The acyl carrier protein of the actinorhodin polyketide synthase, here from Actinoplanes, poses a mixed chemical problem. The site is rich in acid, with Glu21, Glu36, Asp40, Asp61 and Asp62 spread across it and Lys68 as a lone positive charge. Between the acids lie greasy side chains, Leu42, Leu45, Val64 and Val65, and at one edge sits the aromatic ring of Tyr35. A binder has to answer charge and grease side by side.

Target sequence: MTTFTMEDLGAVLKDAAGAPETGAWNDDVLDLPFYELGYDSLALLEVSARIGRQFKIAIPDDAVVEMKTPRIAVEYINARITGA

The binder is a 94-residue helical miniprotein. Its fifth helix supplies most of the contacts, and helices 3 and 4 add the rest.

Starting binder sequence: SVREEMIEELEELLDKLKSAEPDSYEEILEELKEVVQKHLGKFGDEEEVRKLERISDFSFAPLEEDEDLSDEQIETRYRIILQVRIEELIDILQ

In silico complex, binder last:
Amino acid sequence: MTTFTMEDLGAVLKDAAGAPETGAWNDDVLDLPFYELGYDSLALLEVSARIGRQFKIAIPDDAVVEMKTPRIAVEYINARITGA
Amino acid sequence: SVREEMIEELEELLDKLKSAEPDSYEEILEELKEVVQKHLGKFGDEEEVRKLERISDFSFAPLEEDEDLSDEQIETRYRIILQVRIEELIDILQ
């Protein structure tokens, strides 16, 4: 049972950087790299910081290097939540 | 090939970044832009050219204006942005 979802990630991305360039935020984009969705590394750093504050977990800035797709990001964040 | 040559140049920049002092990050950014611009005219695919241009077209200025970040945090973010951008370019070229 996860505590962070694709929907949660989409909400933070939309608030911090706007809607994806592809238009849809659903399972079809789970494995697309963020740059294909129109999100750059600066946006990902901001999103990572917001998620860390909201979910009270430590997400080092270097984690952004690993978060190449929405699926990887969701998995990474859930691992941090459950590993606490 | 053009792709192999670009990838080799980008991998050299990535290696340079790993050992770089923060004073060199602006130079590495400029070198990244030069690598992309040097080769753009050799591509025929408009979508690919647009991606390469988009990823290389950035500035550190927004980070420098963030009053909540220490100098050390800003330097860390510069390195991360450079690393992610170089890796994205390599990914596109593969």
């Amino acid at each position: 049972m996860t505590t962070f979802t694709m929907e949660d990630l989409g909400a933070v991305l939309k608030d911090a950087a706007g809607a994806p360039e592809t238009g849809a935020w659903n399972d079809d984009v789970l494995d697309l790299p963020f740059y294909e969705l129109g999100y750059d590394s600066l946006a990902l750093l901001e999103v990572s910081a917001r998620i860390g504050r909201q979910f009270k977990i430590a997400i080092p800035d270097d984690a952004v290097v690993e978060m190449k797709t929405p699926r990887i990001a969701v998995e990474y964040i859930n691992a941090r939540i459950t590993g606490a | 090939s053009v792709r192999e040559e670009m990838i080799e140049e980008l991998e050299e920049l990535l290696d340079k970044l790993k050992s770089a002092e923060p004073d060199s990050y602006e130079e590495i950014l400029e070198e990244l832009k030069e690598v992309v611009q040097k080769h753009l005219g050799k591509f025929g695919d408009e979508e690919e050219v647009r991606k390469l241009e988009r990823i290389s077209d950035f500035s550190f200025a927004p980070l420098e204006e963030d009053e909540d970040l220490s100098d050390e945090q800003i330097e860390t973010r510069y390195r991360i942005i450079l690393q992610v951008r170089i890796e994205e370019l390599i990914d596109i070229l593969q």

The structures are predicted, and the verdicts of stronger or weaker binding rest on interface scores computed from them, not on any measurement. Each candidate below is compared with the parent sequence, meaning the best design so far.

## Candidate 1: R54K and R77Y

Both edits replace arginines of the binder. Arg54, on helix 3, forms a salt bridge with the target's Glu21. Arg77, on helix 5, packs against Leu45 and Asp61 and also pairs its charge with Asp61.

R54K with R77Y, applied to this binder, is predicted to yield a much looser binder of the target, so the parent sequence stays as it is. The modelled complex is too uncertain for contacts to be read at either position. R54K keeps a positive charge while R77Y gives one up beside an acid, which may matter more, but the pair alone cannot show which edit is to blame.

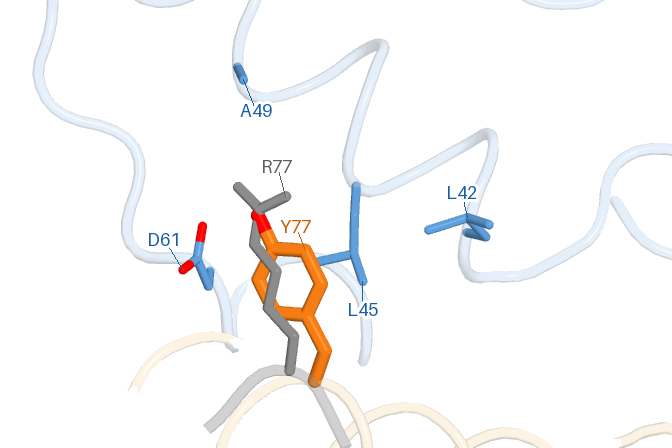
Close-up of R77Y, with the old side chain in gray, the new one in orange and target residues Leu42, Leu45, Ala49 and Asp61 in blue. These views use one predicted model apiece and draw its polar contacts as dashes; the description keeps to bonds found in a majority of the models.

## Candidate 2: I55Q and E88N

Ile55 on helix 3 and Glu88 on helix 5 both pack against the target's Tyr35. One edit swaps a greasy side chain for a polar one; the other replaces a negative charge with a neutral amide.

The double variant is predicted to behave as an improved binder, and both edits are carried forward. Gln55 now only grazes Tyr35, while Asn88 still packs on it, and the binder's Asp91 packs there too. Removing a negative charge from a binder that faces so many acids may help, though the two edits are not separated here.

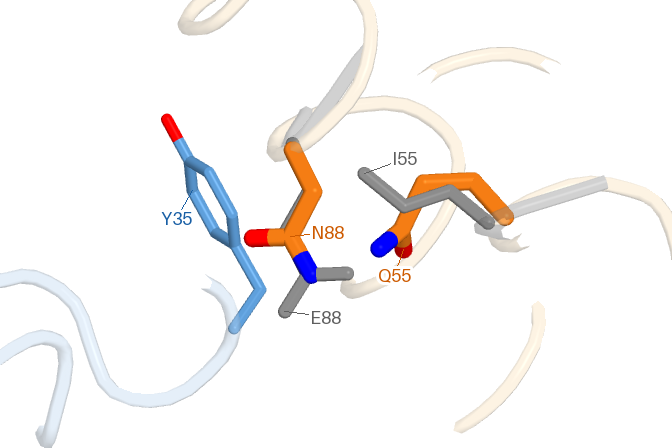
Close-up of I55Q and E88N beside the target's Tyr35.

## Candidate 3: V84I

Val84 sits on helix 5 and packs on the target's Ser41 and Val65. The edit lengthens a greasy side chain by one carbon.

It is the V84I variant whose binding is assessed here, and that binding is predicted to be on par with that of the parent sequence, which is kept. Ile84 holds the same two contacts. Elsewhere, Arg85 gains a hydrogen bond to Ser41, while Arg77 loses its packing on Asp61 and Ile80 its packing on Val64. These gains and losses may roughly cancel.

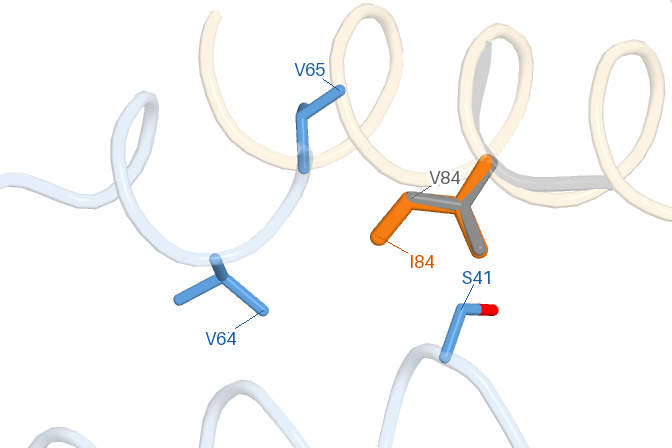
Close-up of V84I with target residues Ser41, Val64 and Val65.

## Candidate 4: Q55H and R77E

Gln55 barely meets Tyr35. Arg77 still packs on Leu45 and Asp61 and bridges to Asp61; R77E reverses its charge.

The double variant binds the target worse, probably, according to the prediction, and the parent sequence is retained. The binder is also modelled in a different place. There His55 packs on the target's Asp31, Thr69 and Ile72 and hydrogen-bonds to Asp31 and Thr69, while Glu77 packs on Pro60, hydrogen-bonds to Tyr76 and pairs with the target's Arg80. A glutamate facing Asp61 would meet like charge, which may disfavor the original placement, though Q55H changes at the same time.

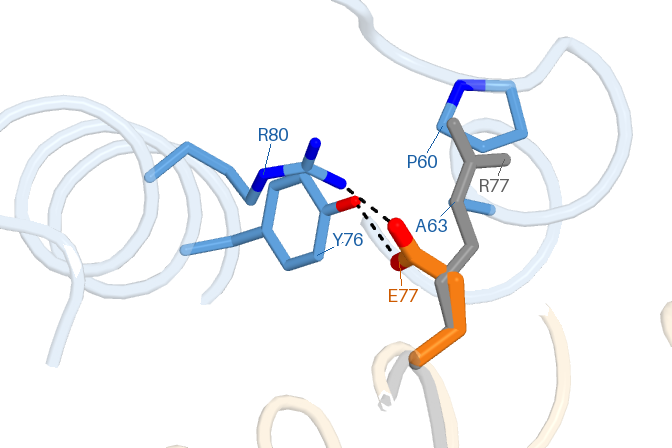
Close-up of R77E, with the old binder laid onto the new pose and target residues Pro60, Ala63, Tyr76 and Arg80 shown.

## Candidate 5: Q83M

Gln83, on helix 5, packs on the target's Val65. The edit trades a polar side chain for a greasy one of similar length.

Q83M, applied to this binder, is predicted to yield a looser binder of the target, and Gln83 remains. Met83 still packs on Val65, so the contacts do not explain the drop. Having a greasy neighbor on the target is evidently no guarantee that a greasier binder residue will score better.

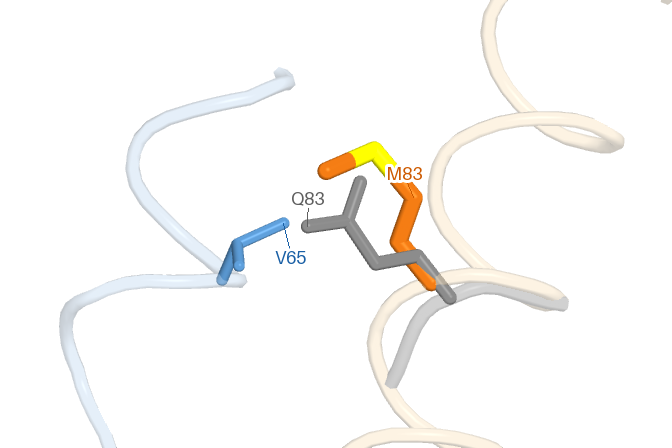
Close-up of Q83M beside the target's Val65.

## Candidate 6: R77A

This edit cuts Arg77 back to a small, neutral side chain and touches nothing else. Arg77 packs on Leu45 and Asp61 and makes the salt bridge to Asp61.

Variant R77A is predicted to behave as a badly compromised binder, and the arginine stays. Ala77 just brushes Leu45, and both the packing on Asp61 and the salt bridge are gone. As the only change made, it points to Arg77 itself as important, probably because it joins a positive charge to a long side chain.

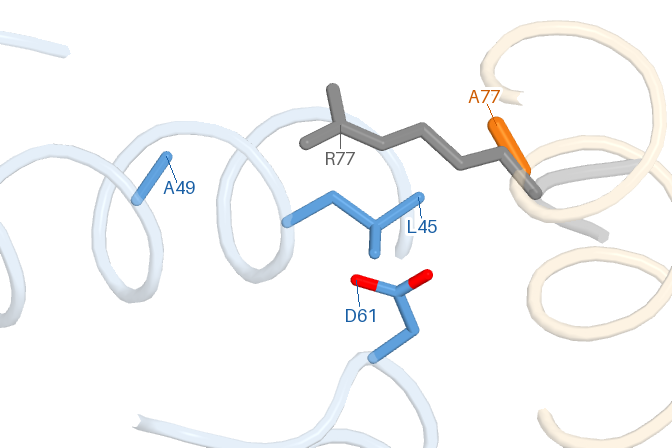
Close-up of R77A with target residues Leu45, Ala49 and Asp61.

## Candidate 7: K51A and I81L

Lys51, on helix 3, forms a salt bridge with the target's Glu36. Ile81, on helix 5, packs on Leu45.

It is the K51A and I81L variant whose binding is assessed here, and that binding is predicted to be weaker than that of the parent sequence, which carries on unchanged. Ala51 makes no lasting contact with the target, Leu81 lightly touches Ser41, and Asp91 loses its packing on Tyr35. Contacts fade at both edited positions, so the blame cannot be assigned.

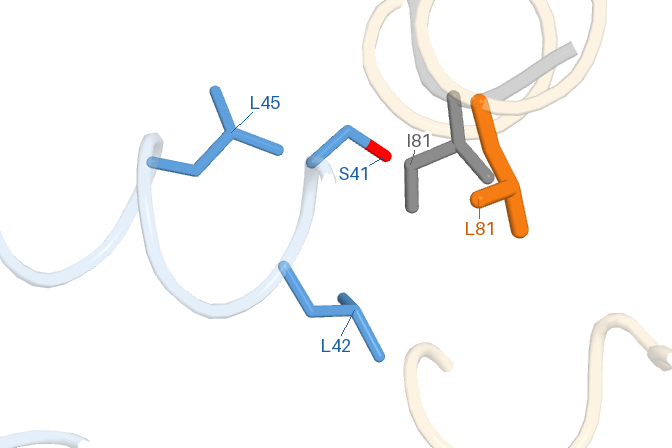
Close-up of I81L with target residues Ser41, Leu42 and Leu45.

## Candidate 8: K51H

Here Lys51, the partner of Glu36, is edited alone, to a shorter aromatic side chain.

The K51H variant binds the target about equally, probably, by the computed ranking, and Lys51 is kept. His51 gives up the salt bridge but packs on Tyr35. One aromatic ring against another may make up for the lost charge pair.

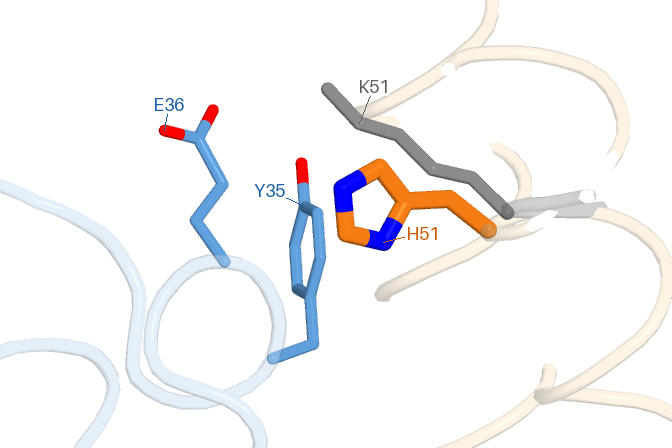
Close-up of K51H with target residues Tyr35 and Glu36.

## Candidate 9: P62L

Pro62, on helix 4, makes only slight contact with the target's Leu42. The edit brings in a longer, more flexible greasy side chain.

P62L, applied to this binder, is predicted to yield a tighter binder of the target, and Leu62 joins the parent sequence. It now packs properly on Leu42. Leucine against leucine buries more greasy surface, the likely source of the gain.

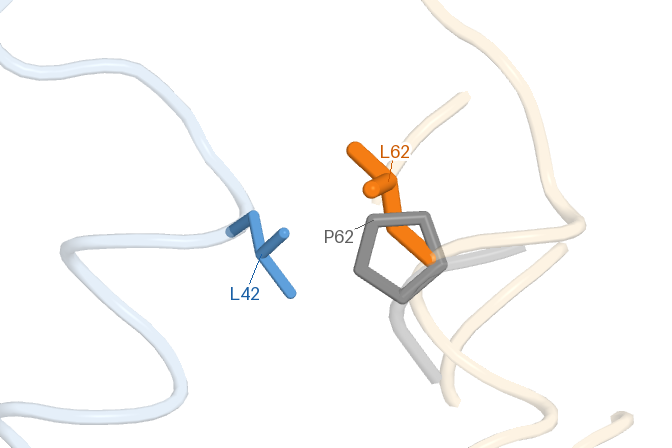
Close-up of P62L beside the target's Leu42.

## Candidate 10: R54Y

Arg54 bridges to the target's Glu21. The edit replaces its charge with an aromatic ring.

Variant R54Y is predicted to behave as a compromised binder, so Arg54 stays. Tyr54 merely skims Asp40, and the salt bridge to Glu21 is lost. A neutral ring cannot replace a positive charge facing an acid, which probably accounts for the result.

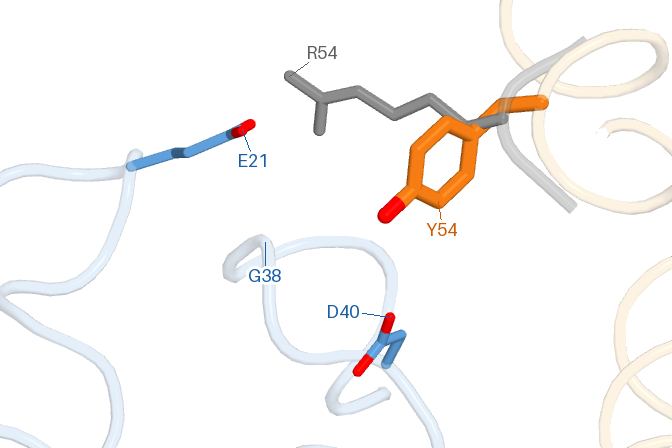
Close-up of R54Y with target residues Glu21, Gly38 and Asp40.

## Candidate 11: N88S

Asn88, brought in earlier along with Gln55, packs on Tyr35. Serine is also polar and neutral, but smaller.

It is the N88S variant whose binding is assessed here, and that binding is predicted to be weaker than that of the parent sequence, so Asn88 remains. Ser88 still packs on Tyr35, and the listed contacts do not explain the loss. The shorter side chain may simply cover less of the ring.

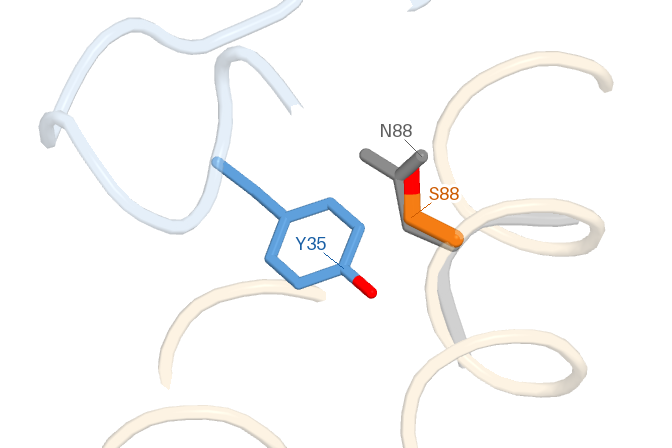
Close-up of N88S beside the target's Tyr35.

## Candidate 12: L63Y

Leu63, on helix 4 next to Leu62, lightly touches Leu42. The edit puts in a larger aromatic side chain with a polar hydroxyl.

The L63Y variant binds the target worse, probably, on the computed evidence, and Leu63 is kept. Tyr63 has no lasting contact with the target. The bulkier, more polar side chain seems a poor substitute beside Leu42.

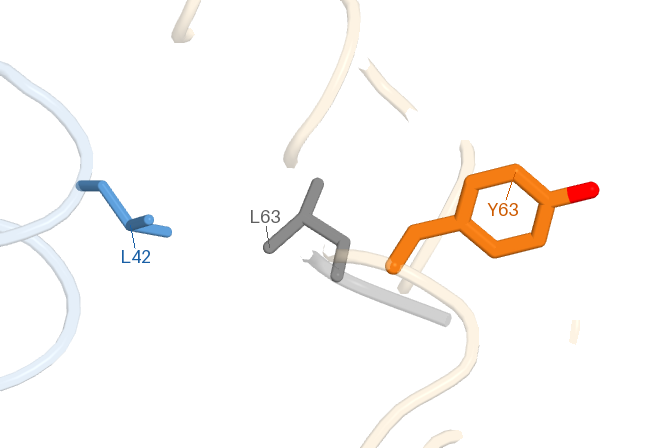
Close-up of L63Y beside the target's Leu42.

## Candidate 13: R54S and F58I

Arg54 is again the salt-bridge partner of Glu21. Phe58, in a loop, packs on Leu42.

R54S with F58I, applied to this binder, is predicted to yield a looser binder of the target, and neither edit is adopted. Ser54 and Ile58 both lack steady contacts with the target. Losing the charge at position 54 fits the R54Y result, but the share owed to F58I is unknown.

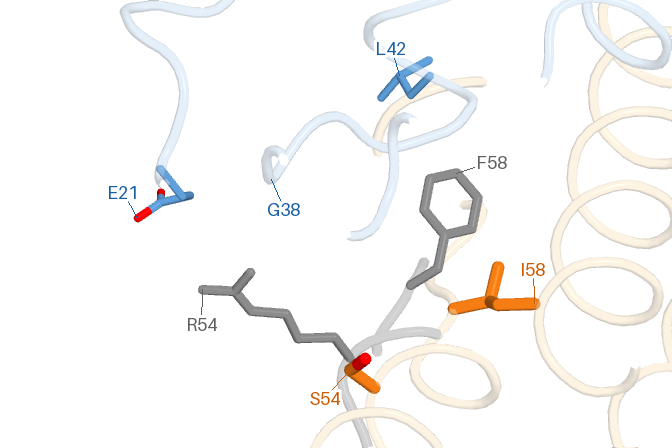
Close-up of R54S and F58I with target residues Glu21, Gly38 and Leu42.

## Candidate 14: I80V

Ile80 sits in the middle of the helix 5 contact surface, packing on Leu45, Asp61, Asp62, Val64 and Val65. The edit trims one carbon and keeps the side chain greasy and branched.

Variant I80V is predicted to behave as an improved binder, and Val80 enters the parent sequence. It packs on the same five residues. Nearby, Ile81 now also packs on Ser41, and Arg85 gains a hydrogen bond to Ser41. The slightly smaller side chain may let its neighbors sit better, though this is only an inference.

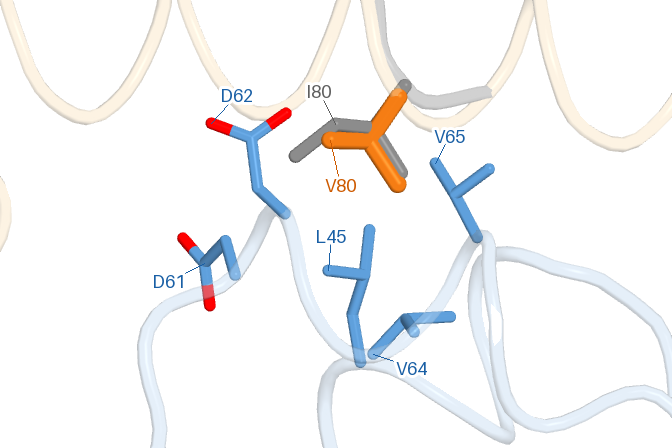
Close-up of I80V with target residues Leu45, Asp61, Asp62, Val64 and Val65.

## Candidate 15: R77K and V80N

Arg77 keeps its packing and its salt bridge to Asp61, and Val80 has the five contacts just described. R77K retains the charge, while V80N places a polar amide among greasy residues.

It is the R77K and V80N variant whose binding is assessed here, and that binding is predicted to be far weaker than that of the parent sequence, which is left alone. The model settles on no dependable arrangement, so no new contacts can be described. Asparagine is a poor match for Leu45 and the valines, but the effect of either edit alone remains open.

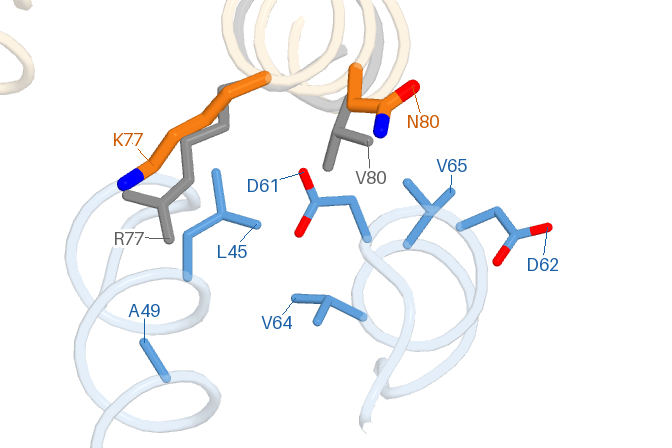
Close-up of R77K and V80N with target residues Leu45, Ala49, Asp61, Asp62, Val64 and Val65.

## Candidate 16: L63W

Leu63 still touches Leu42 only lightly. The edit installs the largest natural side chain.

The L63W variant binds the target much worse, probably, by prediction, and Leu63 stays. No trustworthy placement emerges for Trp63. Its bulk may be hard to accommodate here.

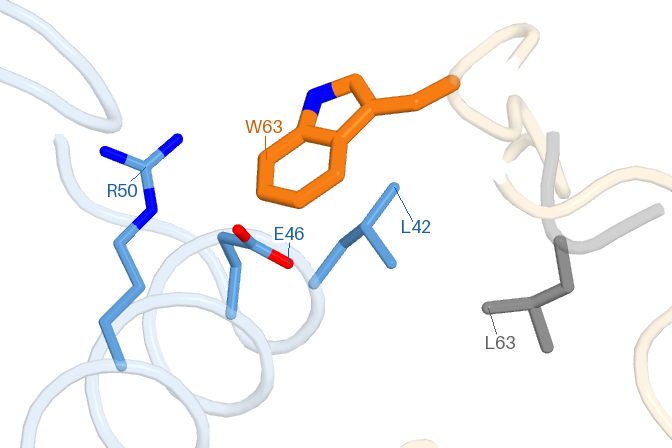
Close-up of L63W, with the variant laid onto the earlier design's pose and target residues Leu42, Glu46 and Arg50 shown.

## Candidate 17: L63Y and I81V

L63Y returns, now in a parent sequence containing Val80. It is joined by I81V, which shortens a side chain that packs on Ser41 and Leu45.

L63Y with I81V, applied to this binder, is predicted to yield a looser binder of the target, and both edits are dropped. Tyr63 does pack on Leu42 this time, but Val81 only grazes Ser41, Leu42 and Leu45, and Arg85 loses its hydrogen bond to Ser41. The thinner contact at position 81 may contribute, though L63Y also fared worse by itself.

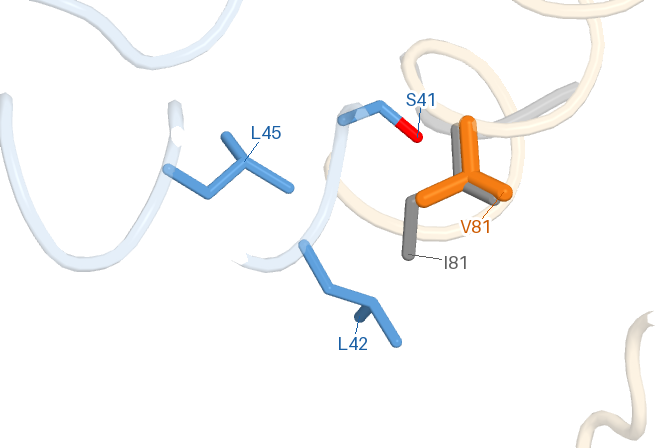
Close-up of I81V with target residues Ser41, Leu42 and Leu45.

## Candidate 18: D91P

Asp91, near the end of helix 5, packs on Tyr35 and hydrogen-bonds to it. Proline is neutral and rigid.

Variant D91P is predicted to behave as a compromised binder, and Asp91 is kept. Pro91 scarcely meets Tyr35, and Arg85's hydrogen bond to Ser41 disappears as well. Proline's side chain cannot form hydrogen bonds, which may explain part of the loss.

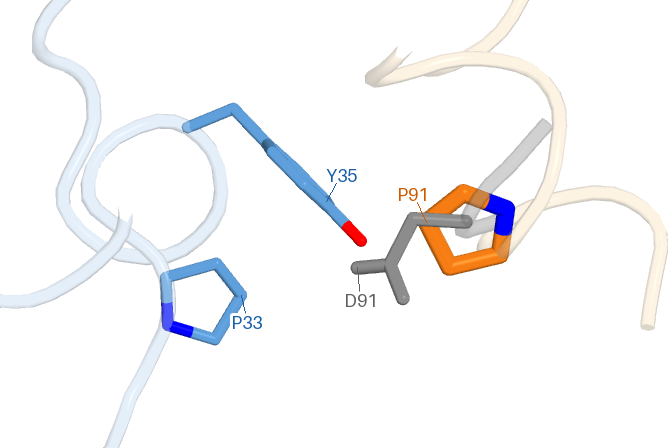
Close-up of D91P with target residues Pro33 and Tyr35.

## The resulting design

The best design overall is the parent sequence as it stands after I80V. It differs from the starting binder by I55Q, E88N, P62L and I80V, and is predicted to bind far better.

Final binder sequence: SVREEMIEELEELLDKLKSAEPDSYEEILEELKEVVQKHLGKFGDEEEVRKLERQSDFSFALLEEDEDLSDEQIETRYRVILQVRIENLIDILQ

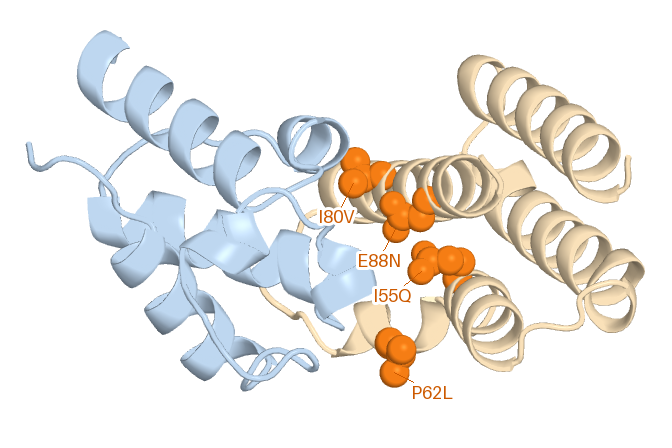
The whole final complex, with the target in pale blue, the binder in pale orange and the side chains that differ from the start as orange spheres.

## What this target wants from a binder

The predictions favor positive charge opposite the acids. Arg77 matters most clearly: alanine alone is costly there, and tyrosine, glutamate and lysine all appear in weaker candidates, though always alongside another edit. Arg54 is also worth keeping, since tyrosine loses the bridge to Glu21. Position 51 is more forgiving, accepting histidine in place of lysine. Arg79, Arg85 and Glu87 make charge pairs with Asp62, Asp40 and Lys68, but were never varied.

The greasy center favors side chains of the right size. Valine suits position 80 better than isoleucine, either serves at 84, and leucine beats proline at 62. Leucine is preferred at 63, where tyrosine and tryptophan both fare worse. Isoleucine looks sensible at 81, although its replacements were tested only in pairs. More grease is not always better, as Q83M shows.

Around Tyr35, asparagine is favored over serine at 88, and aspartate over proline at 91. The separate contribution of Gln55 is unresolved. What to avoid, then, is losing the positive charge at 77 or 54, crowding position 63 with large rings, and assuming that a contact kept is binding kept.